The surface covered by this antibody Fv, on a Knr4/Smi1-like domain-containing protein from Kribbella, had two parts. The light chain lay against a largely hydrophobic helix and its following loop, while the heavy chain faced strands and loops rich in acidic side chains.

Target: MERSVEESWNLITGWLEQHLPAAHQALEPPASPAAVEAVREAVGRPLPPDLLAWLNLSDGIKQATVFGNLLPPFYSPLACEHMLSRYRMMRHVYADMPAEDADKPAGSYSFVWLDSFVPLAASGTDVDLFVDLRDGDLHGCIDELDATEGSSGPLWPSTAVMLSQVADAFVLGKPIEQVYRSGDTDEYLPCVEDGRLSWQPPADRCL

Starting binder: VH: DVQLQESGPSLVKPSQTLSLTCSVTGDSVTNLTVSWIRKFPGNRLEYMGYVSRRGSINYNPSLKSRISITRDTSKNQYYLDLNSVTTEDTATYYCANLFNGYWGQGTLVTVSA VL: DIVLTQSPATLSVTPGNSVSLSCRASQSVSKFLHWYQQKSHESPRLLIKFATYLLSGIPSRFSGSGSGTDFTLSINSVETEDFGMYFCQQRFSKPWTFGGGTKLEIK

In silico complex, binder last:
């Protein structure tokens, strides 16, 4: 069983304080209840308890140029303000497309940003992480949506598992394995590039 | 702050292979989707193909089996080969990440005997 | 292949006037229509993505509208640096295609 979100976050922040103090100082305070409620209201669905637990500890990362990428391979968590604006943009962009996959189980393929997809993290490229709120065994799983190719995951079964794996990578040096729907795999370990947190394959490890 | 730059020959003879390299530098350059686009004399733009951030490939069917796009992720380099060129392949060739609007400067390739 | 037809081919305008450039798709591209500016000897510059979303650093006098098959790029109060070629591009259906362009030139 995975650690609680709070346990994982304590390990993550403790590691950052010791090894990357600038990134630690760039961590945001907890999200306000109003900011969380604005996201929930726009999505129109209950947010998973583990995502809520994380937002109550830290409201994403607003200083990615200082921090780098908390999540492999190149993702920076969104603050609620940016989760909301990203959700609205994606729903507008995809508004006229058939939502044929809306009734499929969480973790299923979708090209379309469905109303059940909560933005979680941005990459600064053409792919974002989202939490999949469709029904099913993988409700609350973390997946990525590529604007060119659609979703390729799921990458993690939950926010809690995702954070537990990040903590293990920091503290134990255990690579994070990402297994895609295609059957392809990647592995990542944390790295420091230009004083910022990044992720690299184990052969290129720099921590 | 991503930069792309095309390099390769400016002159290629008919029936030869045109080979270009796109070098990518700057922050967060790992796993970019890189497209190749060419601009013909007369200002017509043509999408040639891409390699996605995860390595999947798409080619414009008009280029059929003449085109090959590959990459070397350890060097952040992306490669275009266009076989059996004719004078109608004379164009300015660009590499780009289209979703974020990052384009190389372009390189003019002339196909002439 | 989805054909994008841009009109007019050339548009002459006095600076300070407003203009609209048209892009018509042969079939629906939803909102997956993007606008570029290209000046002489420069690379294309992305102005608007997904029909209406202005990129950071692009002046607010540029705006986009439309969905499906009919799209418009509007420039409110054209400035001298706005002259050049304008292209639309669809990235809804592969192969991705560009329009033939509209040349915006000084009257």
């Amino acid at each position: 069983m995975e650690r609680s979100v709070e346990e994982s976050w304590n390990l993550i922040t403790g590691w950052l304080e010791q090894h990357l103090p600038a990134a630690h100082q760039a961590l945001e305070p907890p999200a306000s209840p109003a900011a969380v409620e604005a996201v929930r209201e726009a999505v129109g669905r209950p947010l998973p308890p583990d995502l809520l637990a994380w937002l109550n500890l830290s409201d994403g990362i607003k200083q990615a140029t200082v921090f780098g990428n908390l999540l492999p391979p190149f993702y920076s968590p969104l603050a609620c303000e940016h989760m909301l604006s990203r959700y609205r943009m994606m729903r507008h962009v995809y508004a006229d497309m058939p939502a044929e996959d809306a009734d499929k189980p969480a973790g299923s393929y979708s090209f379309v940003w469905l109303d059940s997809f909560v933005p979680l993290a941005a990459s600064g490229t053409d792919v974002d992480l989202f939490v999949d709120l469709r029904d099913g065994d993988l409700h609350g799983c973390i997946d990525e949506l590529d604007a060119t190719e659609g979703s390729s995951g799921p990458l993690w079964p939950s926010t809690a598992v995702m954070l537990s794996q990040v903590a293990d990578a920091f503290v134990l040096g255990k690579p994070i394995e990402q297994v895609y729907r295609s059957g392809d795999t990647d592995e990542y370990l944390p790295c420091v590039e230009d004083g910022r947190l990044s992720w690299q394959p184990p052969a290129d490890r720099c921590l | 702050d991503v930069q792309l730059q095309e390099s390769g020959p400016s002159l290629v003879k008919p029936s030869q292979t045109l080979s270009l390299t796109c070098s990518v530098t700057g922050d967060s350059v790992t796993n970019l989707t890189v497209s190749w686009i060419r601009k013909f004399p007369g200002n017509r733009l043509e999408y040639m193909g891409y390699v996605s951030r995860r390595g999947s490939i798409n080619y414009n069917p008009s280029l059929k089996s003449r085109i090959s796009i590959t990459r070397d992720t350890s060097k952040n380099q992306y490669y275009l080969d266009l076989n059996s060129v004719t004078t109608e392949d004379t164009a300015t060739y660009y590499c780009a990440n289209l979703f974020n609007g990052y384009w190389g400067q372009g390189t003019l390739v002339t196909v002439s005997a | 292949d989805i054909v994008l037809t841009q009109s007019p081919a050339t548009l002459s305008v006095t600076p300070g006037n407003s203009v609209s450039l048209s892009c018509r798709a042969s079939q629906s591209v939803s909102k997956f229509l993007h606008w570029y500016q290209q000046k002489s000897h420069e690379s294309p510059r992305l102005l608007i993505k997904f029909a209406t979303y202005l990129l950071s650093g692009i002046p607010s006098r540029f705006s986009g509208s439309g969905s499906g098959t009919d799209f418009t790029l509007s420039i409110n109060s054209v400035e001298t640096e706005d002259f050049g070629m304008y292209f639309c591009q669809q990235r809804f259906s592969k192969p991705w295609t560009f329009g033939g362009g509209t040349k915006l030139e000084i009257k």

Binder residues carry the prefix H: or L: and are numbered sequentially along each chain; target residues have no prefix. All structures and binding changes were computed by a model, not measured. Each candidate was built on the template, the best design up to that point.

The first candidate combined H:Thr30 to Lys, L:Ser30 to Leu and L:Phe32 to Pro. The threonine and serine made only glancing contacts, whereas L:Phe32 nestled against Val93, Tyr94, Met97 and Phe111. Set against the template, the variant was predicted to bind far less well. No reliable pose emerged. Proline probably could not fill the ring's hydrophobic site, and may have distorted the loop.

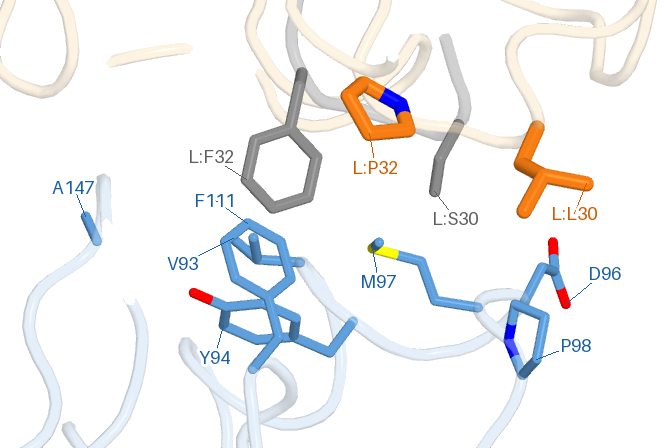
L:Phe32 to Pro and L:Ser30 to Leu near Val93, Tyr94, Met97 and Phe111, with old side chains gray, new ones orange and target residues blue. Here and below, any dashes link polar atoms that lie close in one sampled model; the text goes by what most predictions agree on, which may be fewer bonds.

Next came H:Tyr50 to Trp, H:Arg53 to Tyr and L:Lys49 to Asn. H:Tyr50 touched Thr148 and hydrogen-bonded to Glu149, H:Arg53 formed salt bridges with Glu144 and Asp146, and L:Lys49 grazed Met89. Predicted affinity went down. Tryptophan kept only Thr148, and asparagine made no steady contact. The new tyrosine hydrogen-bonded to Glu144, but a neutral ring was probably a poor substitute for a positive charge between carboxylates.

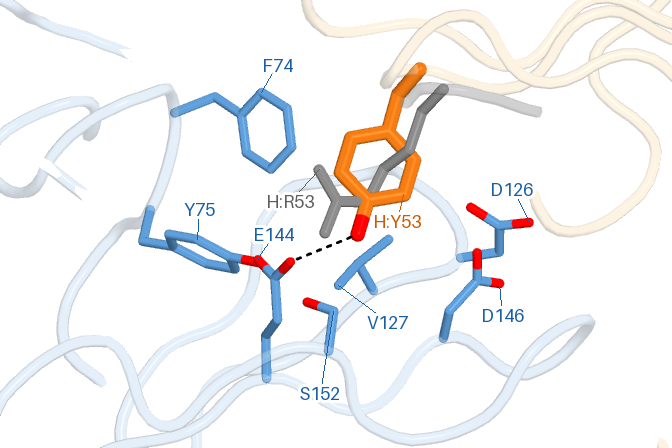
H:Arg53 to Tyr beside Phe74, Val127, Glu144 and Asp146.

Another candidate paired L:Ser30 to Thr, at the edge of Val93, Asp96 and Met97, with L:Phe32 to Tyr in the hydrophobic site. With these edits, the Fv became a much weaker binder in the model. It could not be placed with confidence. Both changes looked conservative, but the site may have lacked room or a polar partner for the added hydroxyl.

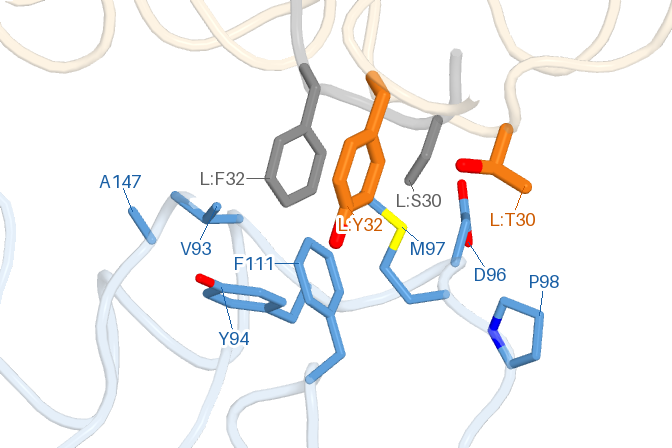
L:Phe32 to Tyr and L:Ser30 to Thr near Val93, Tyr94, Met97 and Phe111.

H:Ser52 to Tyr, H:Arg53 to Gly and L:Tyr53 to Ile followed. The serine brushed Glu149, the arginine bridged Glu144 and Asp146, and L:Tyr53 lay across Met89, His92 and Val93. Computed binding was inferior to the template's. The pose shifted: H:Tyr52 reached Val127 and Asp146, but isoleucine kept only Met89, and H:Tyr50 and H:Arg54 lost their bonds to Glu149 and Asp186. The new contacts apparently did not repay these losses and the missing arginine.

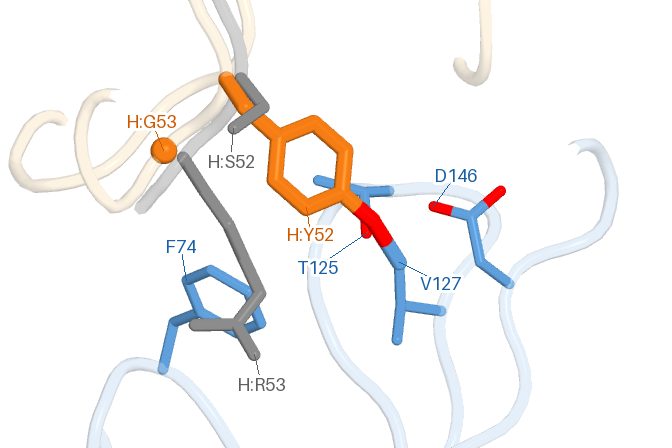
H:Arg53 to Gly and H:Ser52 to Tyr near Phe74, Val127 and Asp146, with the old binder superimposed on the new pose.

H:Asn97 to Asp altered a residue just within reach of Asp126, and was tested with L:Phe32 to Val, again at the ring beside Tyr94 and Phe111. Predicted affinity fell sharply. Neither new residue held a steady contact, and H:Asn100 slipped off Thr125. Valine was probably too short for the site, while aspartate may have been repelled by Asp126.

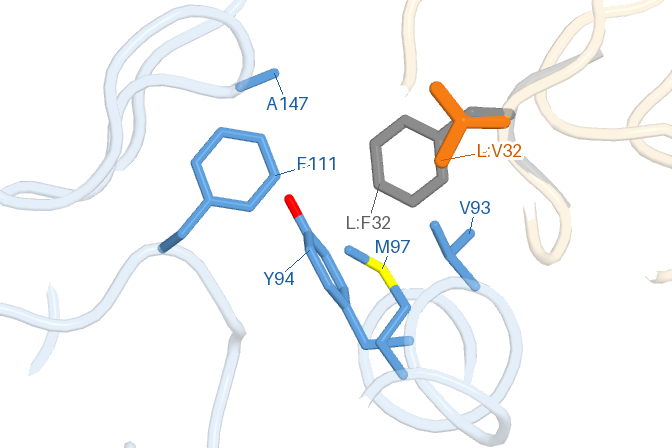
L:Phe32 to Val facing Val93, Tyr94, Met97 and Phe111.

The next edits were H:Asp27 to Gln, H:Arg54 to Tyr and L:Lys31 to Val. The original residues formed salt bridges with Arg196, Asp186 and Asp96, respectively. Once edited, the Fv was expected to bind much more weakly. Glutamine touched Thr125, tyrosine hydrogen-bonded to Glu144 and Ser152, and valine kept only Val93. L:Ser67 also let go of Asp96. Neutral contacts seemed unable to replace the charge pairs.

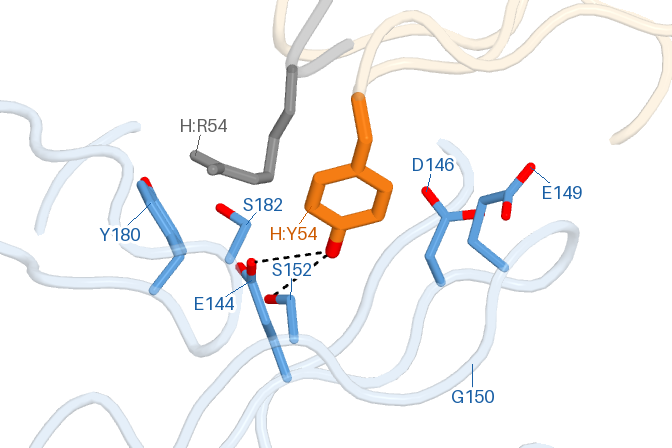
H:Arg54 to Tyr among Glu144, Asp146, Ser152 and Tyr180.

H:Asp27 to Ala changed the partner of Arg196, and came with H:Asn100 to Lys, where asparagine touched Thr125 and hydrogen-bonded to the Gly124 backbone. The variant's modelled binding was poorer than the template's. Alanine made no lasting contact, and lysine rested on Gly124 and Thr125 without the hydrogen bond. Either lost polar interaction could have been responsible.

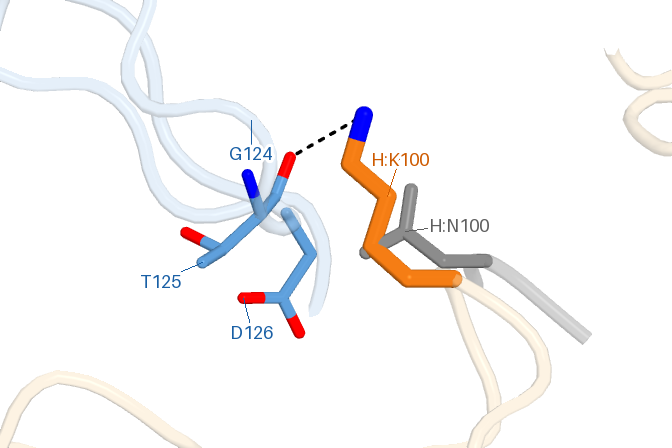
H:Asn100 to Lys beside Gly124, Thr125 and Asp126.

A further candidate carried H:Asn31 to Thr, H:Tyr50 to Arg and L:Ser30 to Asn. The old residues, in turn, touched Phe74, held Thr148 and Glu149, and skirted Met97. Predicted affinity declined. L:Asn30 settled against Met97, but threonine left Phe74 and the new arginine hardly reached Glu149. H:Arg53 lost Glu144, and H:Ser56 lost Glu149. Positive charge alone evidently did not suffice near this acidic patch; tyrosine's shape and hydroxyl may have mattered more.

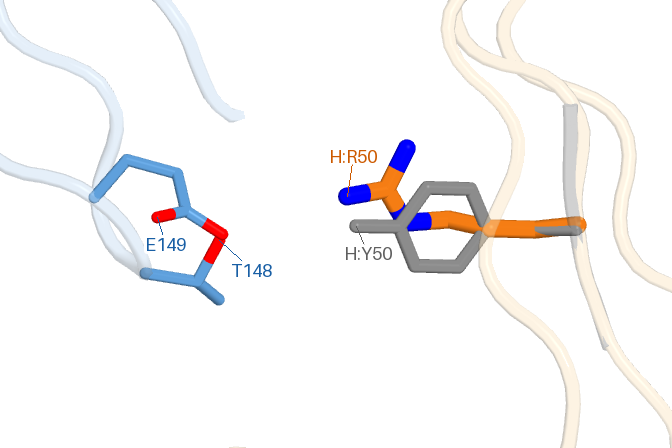
H:Tyr50 to Arg near Thr148 and Glu149, with the old binder superimposed on the new pose.

H:Ser56 to Thr, at a hydrogen bond to Glu149, was joined by L:Tyr53 to His, on the helix at Met89, His92 and Val93. These edits made the Fv a far weaker predicted binder. Threonine touched Glu149 without bonding to it, and histidine retained only Met89. Like isoleucine earlier, it was probably too small to span the helix face.

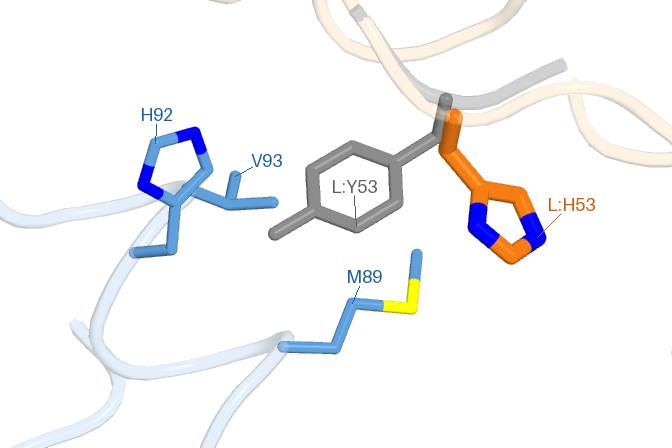
L:Tyr53 to His against Met89, His92 and Val93.

H:Phe99 to Arg and L:Trp96 to His changed the rings that rested on Asp126 and Ala147, and on Thr148, respectively. Against the template, computed binding was greatly inferior. The model found no dependable pose. Although arginine might have paired with Asp126, the loss of broad aromatic surfaces plausibly outweighed any attraction.

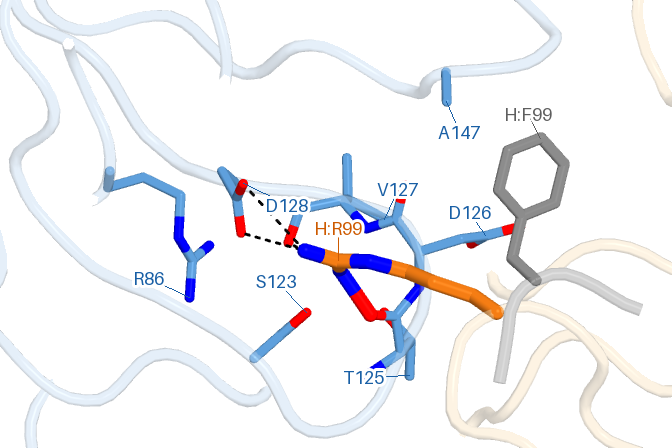
H:Phe99 to Arg near Thr125, Asp126 and Ala147.

Then came H:Tyr50 to Gln, L:Phe50 to Met and L:Phe92 to Ile. The tyrosine held Thr148 and Glu149, L:Phe50 covered Met89 and Val93, and L:Phe92 met Met97. Predicted affinity dropped steeply. The pose was uncertain, so contacts could not explain the result. Both light-chain replacements were hydrophobic, hinting that ring shape also counted, though the glutamine might have been to blame.

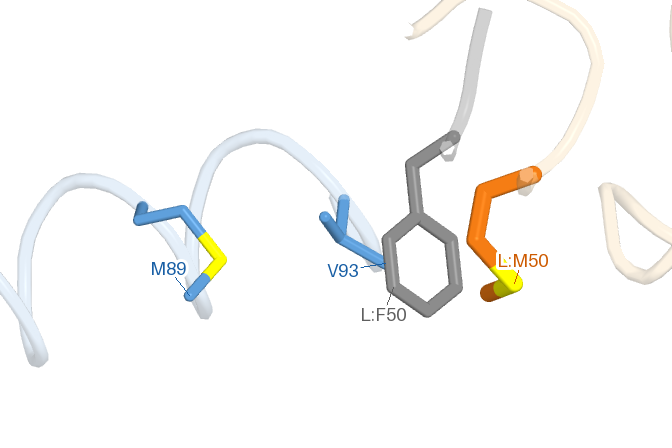
L:Phe50 to Met beside Met89 and Val93.

H:Thr33 to Tyr, H:Arg53 to Glu and H:Arg54 to Leu were made together. The threonine lightly touched Asp126 and Asp146, while the arginines paired with Glu144, Asp146 and Asp186. The Fv became a much weaker binder by prediction. It adopted a different pose, with tyrosine on Gly124 and Thr125, glutamate paired with Arg196, and leucine on Ser198. The acidic patch probably repelled a loop now carrying its own negative charge.

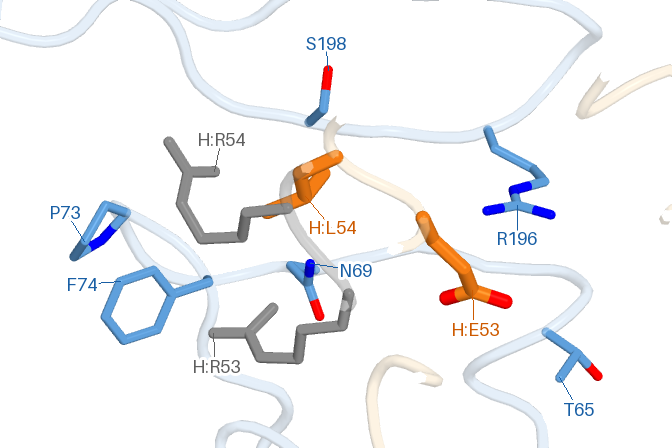
H:Arg53 to Glu and H:Arg54 to Leu near Phe74, Arg196 and Ser198, with the old binder superimposed on the new pose.

Another candidate combined H:Asn31 to His, H:Phe99 to Tyr and L:Ser30 to Ala. The asparagine lay on Phe74, the phenylalanine on Asp126 and Ala147, and the serine at the fringe of Val93, Asp96 and Met97. Its predicted binding was superior, and it became the template. Histidine and alanine made only faint contacts, while tyrosine kept the old ring's partners and added Thr125. Extending the ring along this polar loop may have helped, although no edit was tested alone.

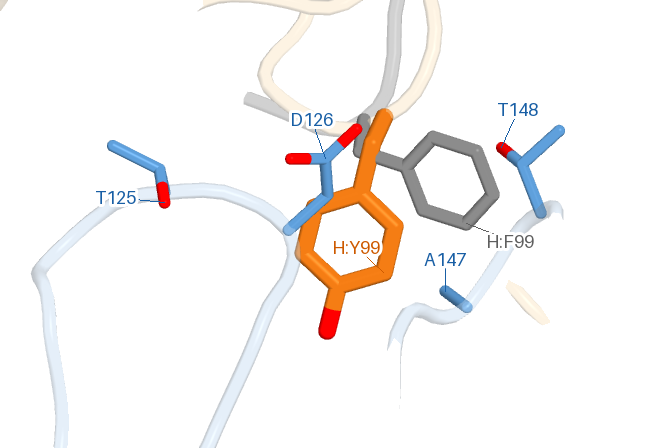
H:Phe99 to Tyr beside Thr125, Asp126 and Ala147.

On that template, H:Leu32 to His and H:Asn97 to Leu changed residues that only brushed Thr125 and Asp126, respectively. Predicted affinity went up, and both edits were kept. Histidine still grazed Thr125, and leucine had no steady contact. Elsewhere, H:Arg54 exchanged a hydrogen bond to Tyr180 for a salt bridge with Asp184, H:Asn100 regained its bond to the Gly124 backbone, and H:Tyr99 left Ala147. The benefit was probably indirect, through repositioning of the loops.

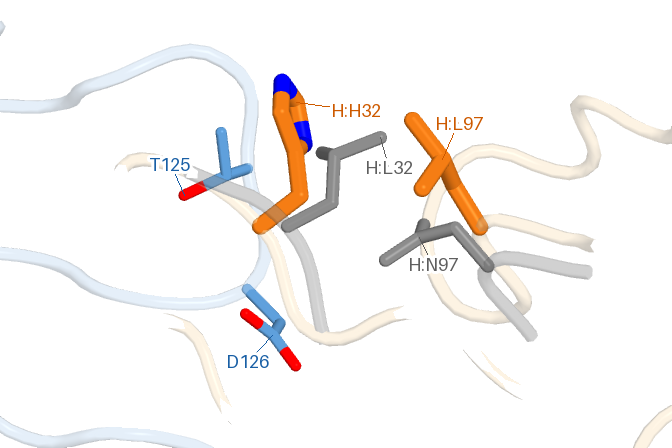
H:Leu32 to His and H:Asn97 to Leu near Thr125 and Asp126.

This candidate was the best overall, with a confidently modelled interface and better predicted binding than the start. It carried H:Asn31 to His, H:Leu32 to His, H:Asn97 to Leu, H:Phe99 to Tyr and L:Ser30 to Ala.

Final binder: VH: DVQLQESGPSLVKPSQTLSLTCSVTGDSVTHHTVSWIRKFPGNRLEYMGYVSRRGSINYNPSLKSRISITRDTSKNQYYLDLNSVTTEDTATYYCALLYNGYWGQGTLVTVSA VL: DIVLTQSPATLSVTPGNSVSLSCRASQSVAKFLHWYQQKSHESPRLLIKFATYLLSGIPSRFSGSGSGTDFTLSINSVETEDFGMYFCQQRFSKPWTFGGGTKLEIK

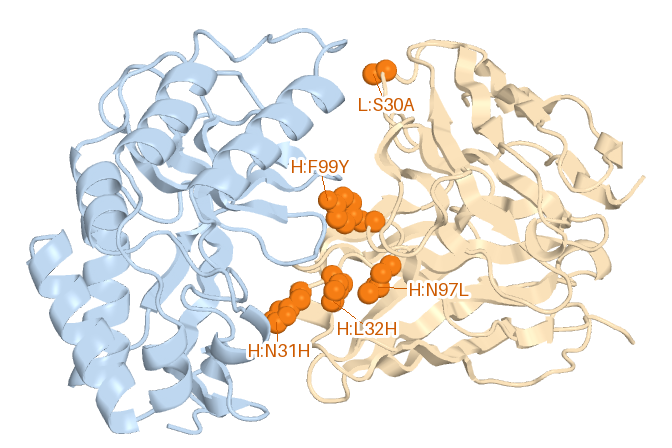
The final complex, with the target pale blue, the binder pale orange and side chains differing from the start as orange spheres.

Because edits always came in groups, the preferences at single positions remained inferences. On the helix and its following loop, the predictions favored aromatic cover: phenylalanine at L:32, L:50 and L:92, and tyrosine at L:53, with L:Lys31 and L:Ser67 holding Asp96. On the acidic side, they favored H:Arg53 against Glu144 and Asp146, H:Arg54 near Asp184, and the hydroxyls of H:Tyr50 and H:Ser56 on Glu149. Between these regions, they favored H:Tyr99 on Thr125 and Asp126, H:Asn100 at the Gly124 backbone, and L:Trp96 on Thr148.

They argued against shrinking the aromatic side chains, neutralizing or reversing the positive charges, and replacing L:Phe32 even with tyrosine. The predicted gains came from designs that preserved these anchors, kept a ring at H:99 and varied the lightly engaged positions around them.